# Designing a Nanobody Against an SCP Domain-Containing Protein

## The starting design and how it sits

Our target was an SCP domain-containing protein from the black soldier fly, *Hermetia illucens*, and our binder was a nanobody, a single antibody domain that reaches its target through three loops, CDR1 to CDR3. Everything here, structures and outcomes alike, was computed; no affinity was measured. Residues are numbered sequentially along each chain.

Target sequence: MTKKLRNSIISVHNEYRNELSCGLVEDVNKIPFPPAAKMRELKWDNELEYLAGLHVQHCTVAQDECRITSRFKLVGQNVGAIIGCVPNIGGLQIGAATNEILRQWFNEHLGATYRSSDEFQSEPQTDQFFQMINDKTARVGCALALCSFNTTDNILLLTCNYSYKTVNDEAVYTAGAIVTKCDRANSRPSANYRCLCDLDNINLIKRSQPNKAKRLQKKII

Starting nanobody sequence: QVQLQESGGGLVQAGGSLRLSCAASERIFLSKGMGWFRQAPGREREFLAQITSFSGIKYYAESVKDRTTISRDNAKNTVYLEMNNLNADDTGIYFCAATNLVIAPYAEFYDYWGQGTQVTVSS

Predicted complex (target, then binder):
Amino acid sequence: MTKKLRNSIISVHNEYRNELSCGLVEDVNKIPFPPAAKMRELKWDNELEYLAGLHVQHCTVAQDECRITSRFKLVGQNVGAIIGCVPNIGGLQIGAATNEILRQWFNEHLGATYRSSDEFQSEPQTDQFFQMINDKTARVGCALALCSFNTTDNILLLTCNYSYKTVNDEAVYTAGAIVTKCDRANSRPSANYRCLCDLDNINLIKRSQPNKAKRLQKKII
Amino acid sequence: QVQLQESGGGLVQAGGSLRLSCAASERIFLSKGMGWFRQAPGREREFLAQITSFSGIKYYAESVKDRTTISRDNAKNTVYLEMNNLNADDTGIYFCAATNLVIAPYAEFYDYWGQGTQVTVSS
């Protein structure tokens, strides 16, 4: 993972979360999802990226089953893939392919109902959208791999890990007037995104230096 | 409940054109990609084209890209395949399918399939 690609992935996530939190995203019936009172701006997390790296090395287009870190007890995960010839996999450069995967995850909102944001039930067609907009998620880390599929084509695999997994029967986010409850999220209104809360660093950042995993001997994109 | 239904098949003269439609249920139409395959007698299913659901990125098999167009109509939950300059090798069953991958030109990555529509090209 390059610095440029990390910055692109995090900014795309935060642009989408901001759009949702501002009340600008519609459900399957063209009903707006309610604005969010304490949607957090995501920060990149190196431990979550490292675990995403382990996942993409298996070259499997499926979620892994057990994700626990010293800092996060219930890690959420989104997985996406594009299959095609190098160097323009599926007709796209890797950066554009990554952004297309992220867009497809978010655009699952077109098949979701706004009521599911209040009382979530897992559904494969919309799970990845709801994971991206969970207001209890403060951290994200992603990895890419280019996996051999056959003699002609490769799989570009993107895995993103999130600090809080969306849970059945929970609200995905707190509805309400934008940024009016950032203090309830240990946050303050973001300078970068008008509808997001900027994470307060008191408990998550001070205590939670990622344990540096010993180096993987193989490279991840 | 029918999730994917192809229409528009039948007999076509060589040199002619076909336009196939695939009506999808609302949920399946919002899969990440929708595509078309065909199966000639005695052969494996062959990928023809795919369109991504939201960005409209189109991906074509090299063998047909010069005469084939895939498109979608979001108001009708329908994906179309147009193919021109037909010949006898275009005879077969044409299938609509949906995938949760962004671009996936291989049948094994499609989770939902229509029943198919027969296209026969006469000389």

In the starting model, CDR3 did much of the work. Binder V102 and I103 paired backbone to backbone with target A81 and I83, on a strand. Nearby, binder P105, Y106 and F109 rested on I83, and Y106 and F109 also reached target F149. CDR1 and CDR2 covered a helical stretch of the target around E100, Q104 and E108. Each edit below was made on the best design so far.

## K to E at position 32

We began in CDR1, with K to E at position 32. The edit was predicted to weaken affinity for the target. The original K32 lay against target Q104 and formed a salt bridge with target E108. The model could not place E32 with confidence. A likely reason is charge: the edit put a negative side chain where a positive one had faced a glutamate. The starting design stayed the best so far.

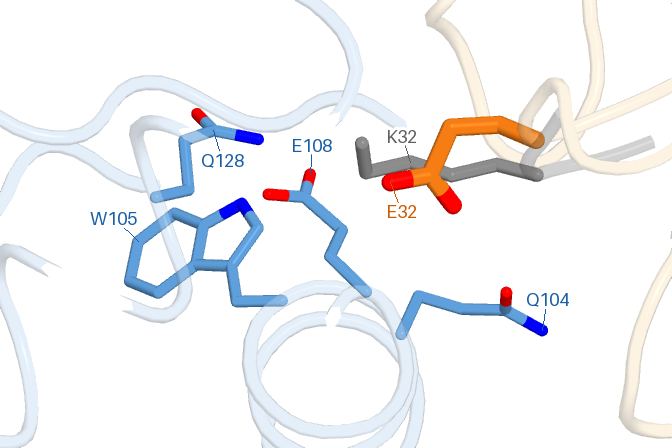
K to E at position 32, with the old side chain in gray, the new one in orange and target residues Q104, W105, E108 and Q128 in blue. Dashes in these pictures mark polar contacts in a single prediction; the text follows the consensus of the predictions, so the two can differ.

## S to D at position 55

Next came CDR2, with S to D at position 55. In this variant, the predicted interaction with the target was weakened. S55 had hydrogen-bonded to target E100 and R103, and the aspartate had no reliably modelled contacts. Its negative charge probably sat poorly beside E100, even with R103 close by. The design was set aside.

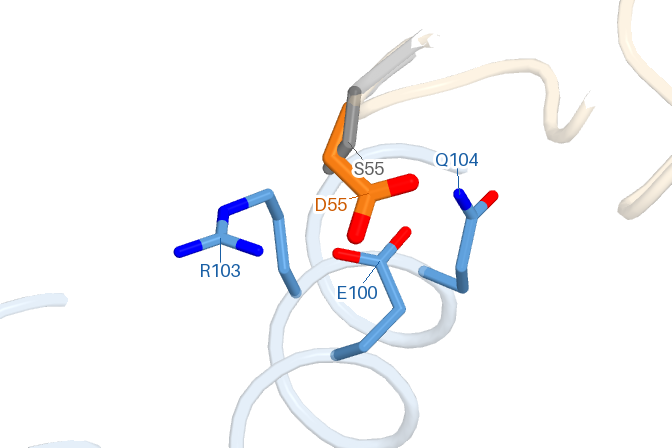
S to D at position 55, laid onto the earlier design's pose, with target residues E100, R103 and Q104.

## P to Y at position 105

We then moved to CDR3, with P to Y at position 105. Compared with the best design so far, the computed outcome was strongly negative for binding. P105 had been a compact side chain resting on target I83. With tyrosine there, the prediction gave no dependable placement. The much larger side chain may not have fitted that space. The starting design still led.

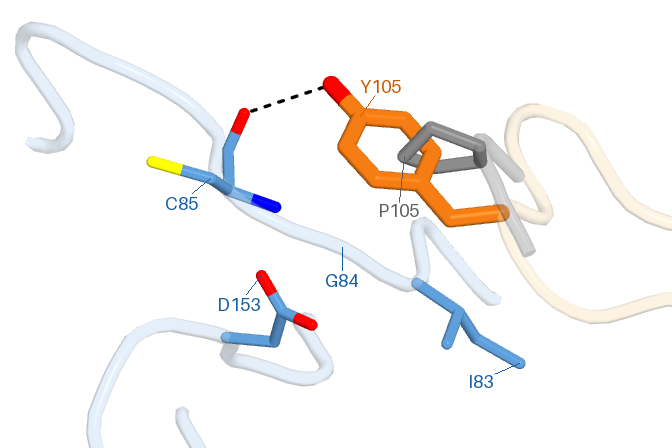
P to Y at position 105, with target residues I83, G84, C85 and D153.

## Y to I at position 106

One residue along, the edit was Y to I at position 106. It was predicted to weaken affinity for the target by a wide margin. Y106 had touched target I83, F149 and D153, and had hydrogen-bonded to N150 and D153. Isoleucine is greasy enough for the first two, but it has neither an aromatic ring nor a hydroxyl, which probably mattered here. Its own position was not modelled confidently. The edit was not kept.

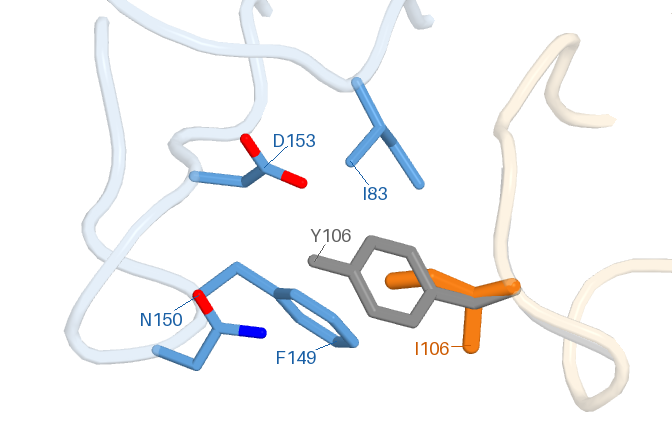
Y to I at position 106, laid onto the earlier design's pose, with target residues I83, F149, N150 and D153.

## F to M at position 109

Further along CDR3, we looked at F to M at position 109. In this variant, the interaction with the target was predicted to be greatly weakened. F109 had sat against target I83 and F149. Methionine is also hydrophobic, yet the model lost its certainty about the site. That suggests the aromatic ring counted for something beyond greasiness. The best design so far was unchanged.

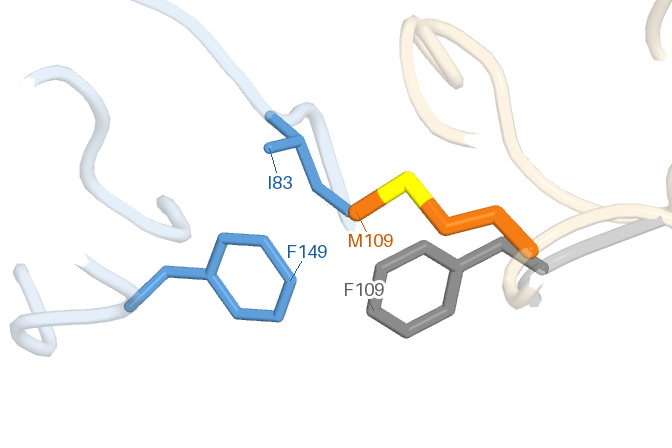
F to M at position 109, laid onto the earlier design's pose, with target residues I83 and F149.

## F to Y at position 109

The same position was edited again, this time F to Y at position 109. Compared with the best design so far, the computed outcome was positive for binding. Y109 kept the contacts with target I83 and F149 and added one with V61. Elsewhere, binder E26 gained a salt bridge with target K30, and binder F54 gained contacts with E100 and R103. Tyrosine keeps the aromatic ring, which probably explains why the site held, though the contacts do not show how much each gain contributed. This became the new best design.

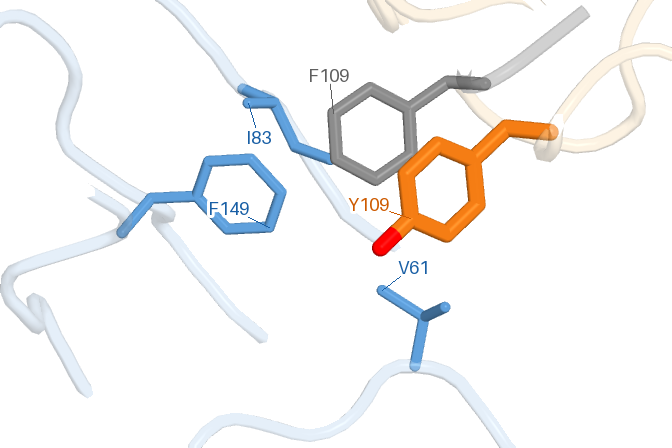
F to Y at position 109, with target residues V61, I83 and F149.

## L to G at 30, K to Y at 32 and Y to F at 109

Now three edits came together: L to G at position 30, K to Y at position 32, and Y back to F at position 109. The combination was predicted to improve affinity for the target. In CDR1, G30 kept only marginal contact with the target, where L30 had rested on L110. K32 had by now been making only faint contact, and Y32 settled against target Q125. F109 held the same three neighbors as Y109: V61, I83 and F149. The backbone of binder S31 gained a hydrogen bond to Q104, while the backbones of S55 and N100 each lost one to the helix.

With gains and losses mixed, we cannot say which edit helped. All three were carried forward.

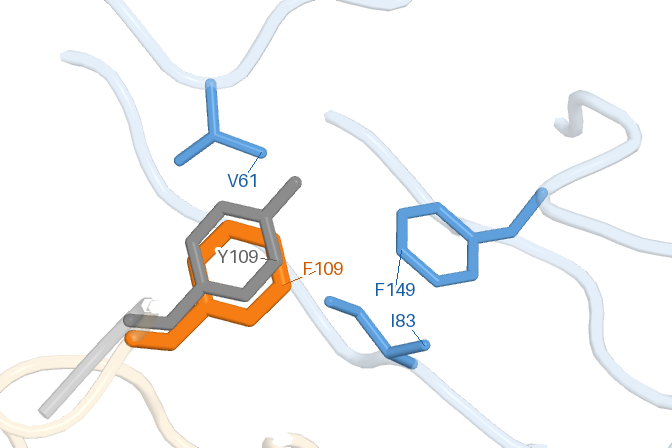
Y to F at position 109, with target residues V61, I83 and F149.

## Y to K at 32, F to Y at 54 and F to Q at 109

Another trio followed: Y to K at position 32, F to Y at position 54, and F to Q at position 109. In this variant, the predicted interaction with the target was severely weakened. Before the edits, Y32 touched target Q125, F54 touched R103, and F109 lay among V61, I83 and F149. Afterward, none of the three new side chains had a trustworthy position. Replacing an aromatic ring with a polar amide at 109 is a plausible culprit, but the edits were not separated. The previous design remained the best.

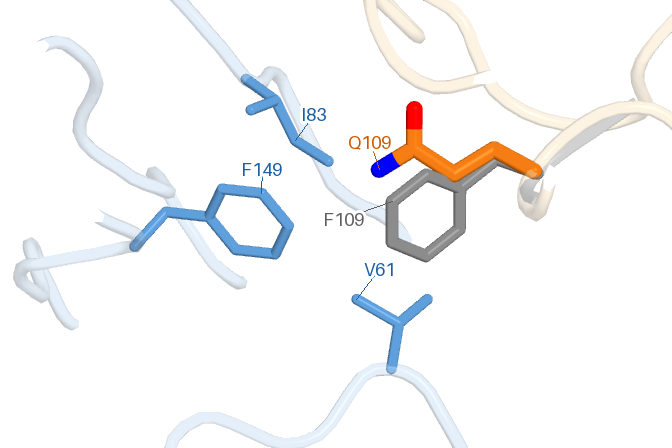
F to Q at position 109, laid onto the earlier design's pose, with target residues V61, I83 and F149.

## Y to R at position 32

Back in CDR1, the edit was Y to R at position 32, on its own. Compared with the best design so far, the computed outcome was flat for binding. Arginine, like tyrosine, lay against target Q125. Both are long side chains able to cover a polar neighbor, which may be why they came out alike. Binder Y59 lost its contact with target G84, with no visible penalty. Y32 was retained.

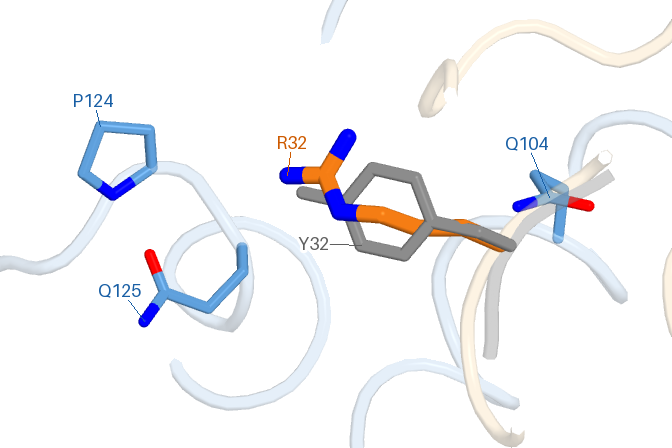
Y to R at position 32, with target residues Q104, P124 and Q125.

## R to G at position 27

Nearby, we had R to G at position 27. The edit was predicted to leave affinity for the target about as it was. R27 had rested on target G111 and Q125, while G27 made only fleeting contact with V28, L110 and G111. Removing a whole side chain cost little, so those contacts were probably contributing little in this design. R27 stayed.

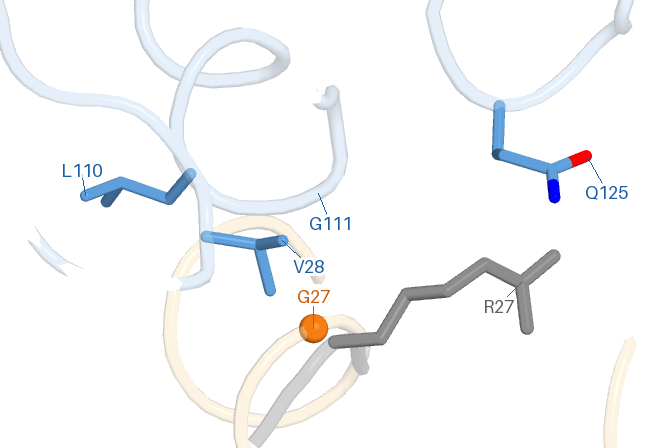
R to G at position 27, with target residues V28, L110, G111 and Q125.

## F to G at position 109

Position 109 came up once more, with F to G. In this variant, the interaction with the target was predicted to be drastically weakened. F109 had filled the space among target V61, I83 and F149, and glycine has no side chain to fill it with. The model offered no firm arrangement in its place. The edit was dropped.

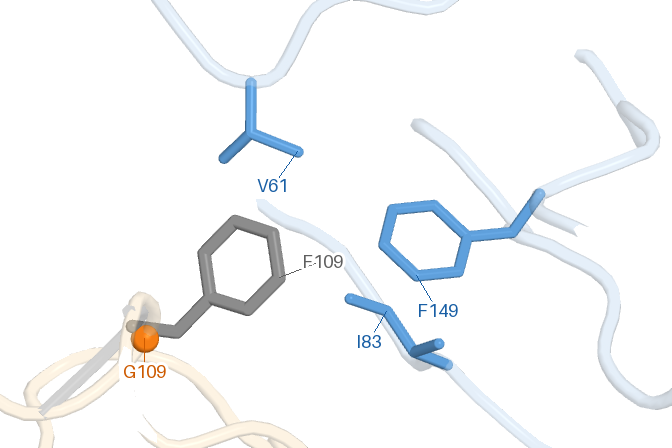
F to G at position 109, laid onto the earlier design's pose, with target residues V61, I83 and F149.

## Y to K at position 106

Next was Y to K at position 106. Compared with the best design so far, the computed outcome was heavily negative for binding. Y106 had contacted target I83, F149 and D153, with hydrogen bonds to N150 and D153. K106 kept only F149. A positive charge near D153 might sound attractive, but no salt bridge appeared, and the aromatic ring was gone. Y106 was kept.

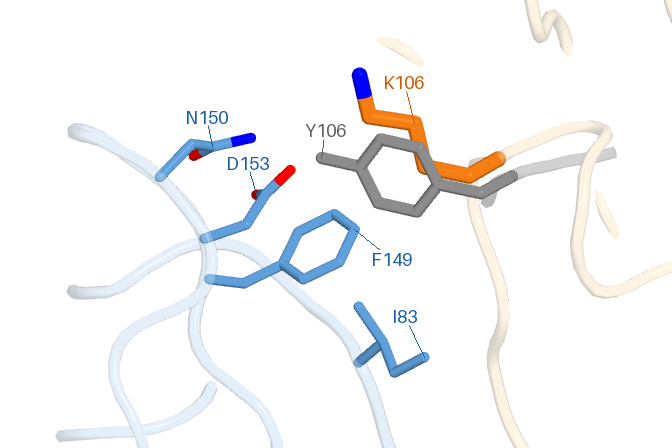
Y to K at position 106, with target residues I83, F149, N150 and D153.

## V to N at 102, I to Y at 103 and P to V at 105

Three neighboring CDR3 edits were then made at once: V to N at position 102, I to Y at position 103, and P to V at position 105. Together they were predicted to weaken affinity for the target by a large margin. V102 and I103 had paired with target A81 and I83 through their backbones, while their side chains, with P105, covered a largely hydrophobic patch. None of these contacts survived with confidence. A polar asparagine and a bulky tyrosine may both have suited the patch badly, though the blame cannot be divided. The best design so far held its place.

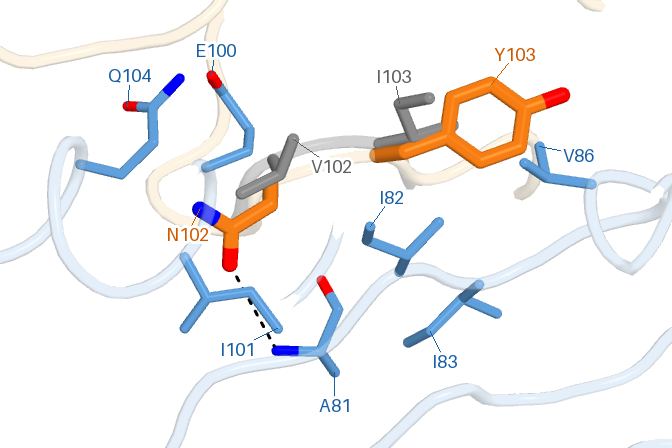
V to N at position 102 and I to Y at position 103, with target residues A81, I82, I83, V86, E100, I101 and Q104.

## I to T at position 57

In CDR2, the edit was I to T at position 57. In this variant, the predicted interaction with the target was weakened. I57 had rested on target E100, whereas T57 touched L92 instead. Threonine is smaller and more polar, so it probably covered this surface less well. Y59 also lost its contact with G84, but that loss had accompanied a flat result before. The isoleucine stayed.

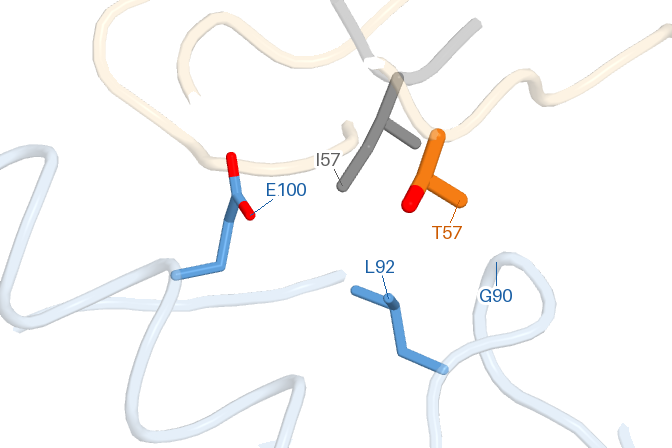
I to T at position 57, with target residues G90, L92 and E100.

## A to M at position 104

In CDR3 again, we had A to M at position 104. Compared with the best design so far, the computed outcome was strongly negative for binding, even though contacts were gained. A104 had only grazed target I83, while M104 reached A81 and I155. Meanwhile, Y59 lost its hydrogen bond to the backbone of C85, and Y106 lost I83. The larger side chain may have disturbed its neighbors. The small alanine was kept.

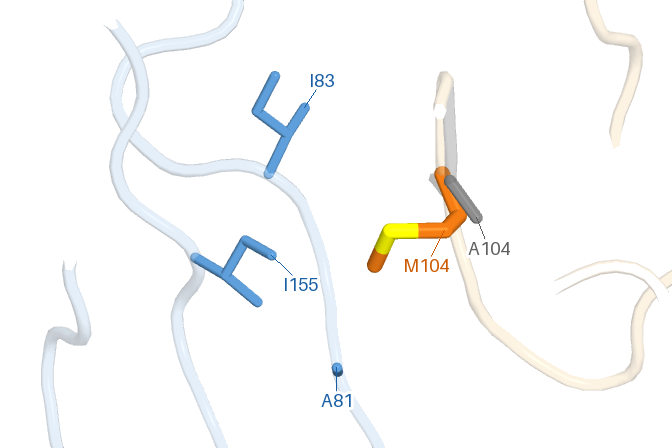
A to M at position 104, with target residues A81, I83 and I155.

## N to R at position 100

Finally, at the start of CDR3, came N to R at position 100. The edit was predicted to improve affinity for the target. N100 had made only slight contact with Q104, E108, P124 and Q128. The longer R100 rested on P124 and hydrogen-bonded to its backbone. That extra reach is a reasonable explanation for the gain. Y59 again lost G84, this time alongside an improvement. The edit was carried forward.

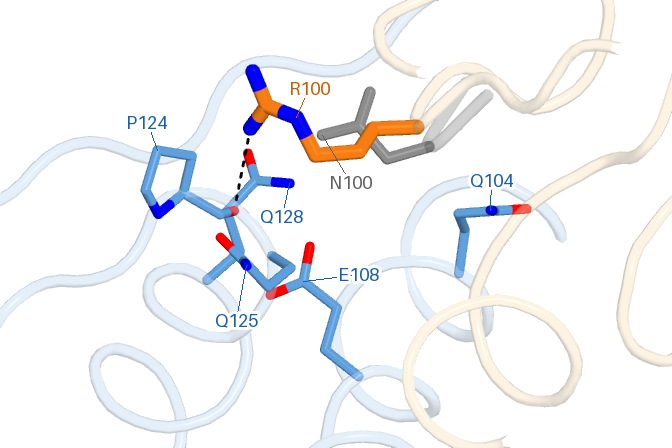
N to R at position 100, with target residues Q104, E108, P124, Q125 and Q128.

## The overall best design

That last design finished as the overall best, and was predicted to be far better than the start. It carries G30, Y32 and R100, with F109 as it was originally. Confidence in its modelled interface is moderate, and whether it truly binds is unknown.

Final nanobody sequence: QVQLQESGGGLVQAGGSLRLSCAASERIFGSYGMGWFRQAPGREREFLAQITSFSGIKYYAESVKDRTTISRDNAKNTVYLEMNNLNADDTGIYFCAATRLVIAPYAEFYDYWGQGTQVTVSS

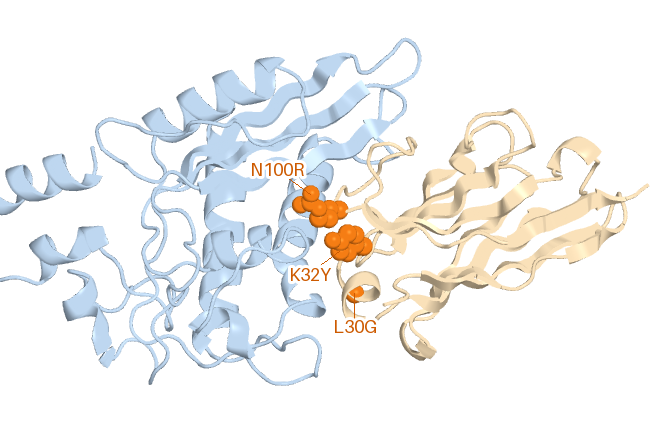
The whole final complex, with the target in pale blue, the binder in pale orange and the side chains that differ from the start as orange spheres.

## What this target wants from a binder

The predictions favor a CDR3 that holds the interface with hydrophobic and aromatic side chains. Position 109 wants an aromatic ring against V61, I83 and F149: phenylalanine and tyrosine both served, while methionine and glycine each failed alone. Position 106 wants tyrosine, since neither isoleucine nor lysine replaced it. Compact residues are favored at 104 and 105, where methionine and tyrosine, respectively, fared badly. V102 and I103 look worth keeping beside the A81 to I83 strand, though they were only tested together with a change at 105.

Around the helix, the predictions favor isoleucine over threonine at 57, and serine over aspartate at 55, close to E100. Position 32 is more forgiving: tyrosine and arginine performed alike, but glutamate near E108 is best avoided. A long arginine at 100 is favored for reaching P124. Glycine at 30 belongs to a successful combination, so its own value remains unsettled, and position 27 appeared to matter little when tested.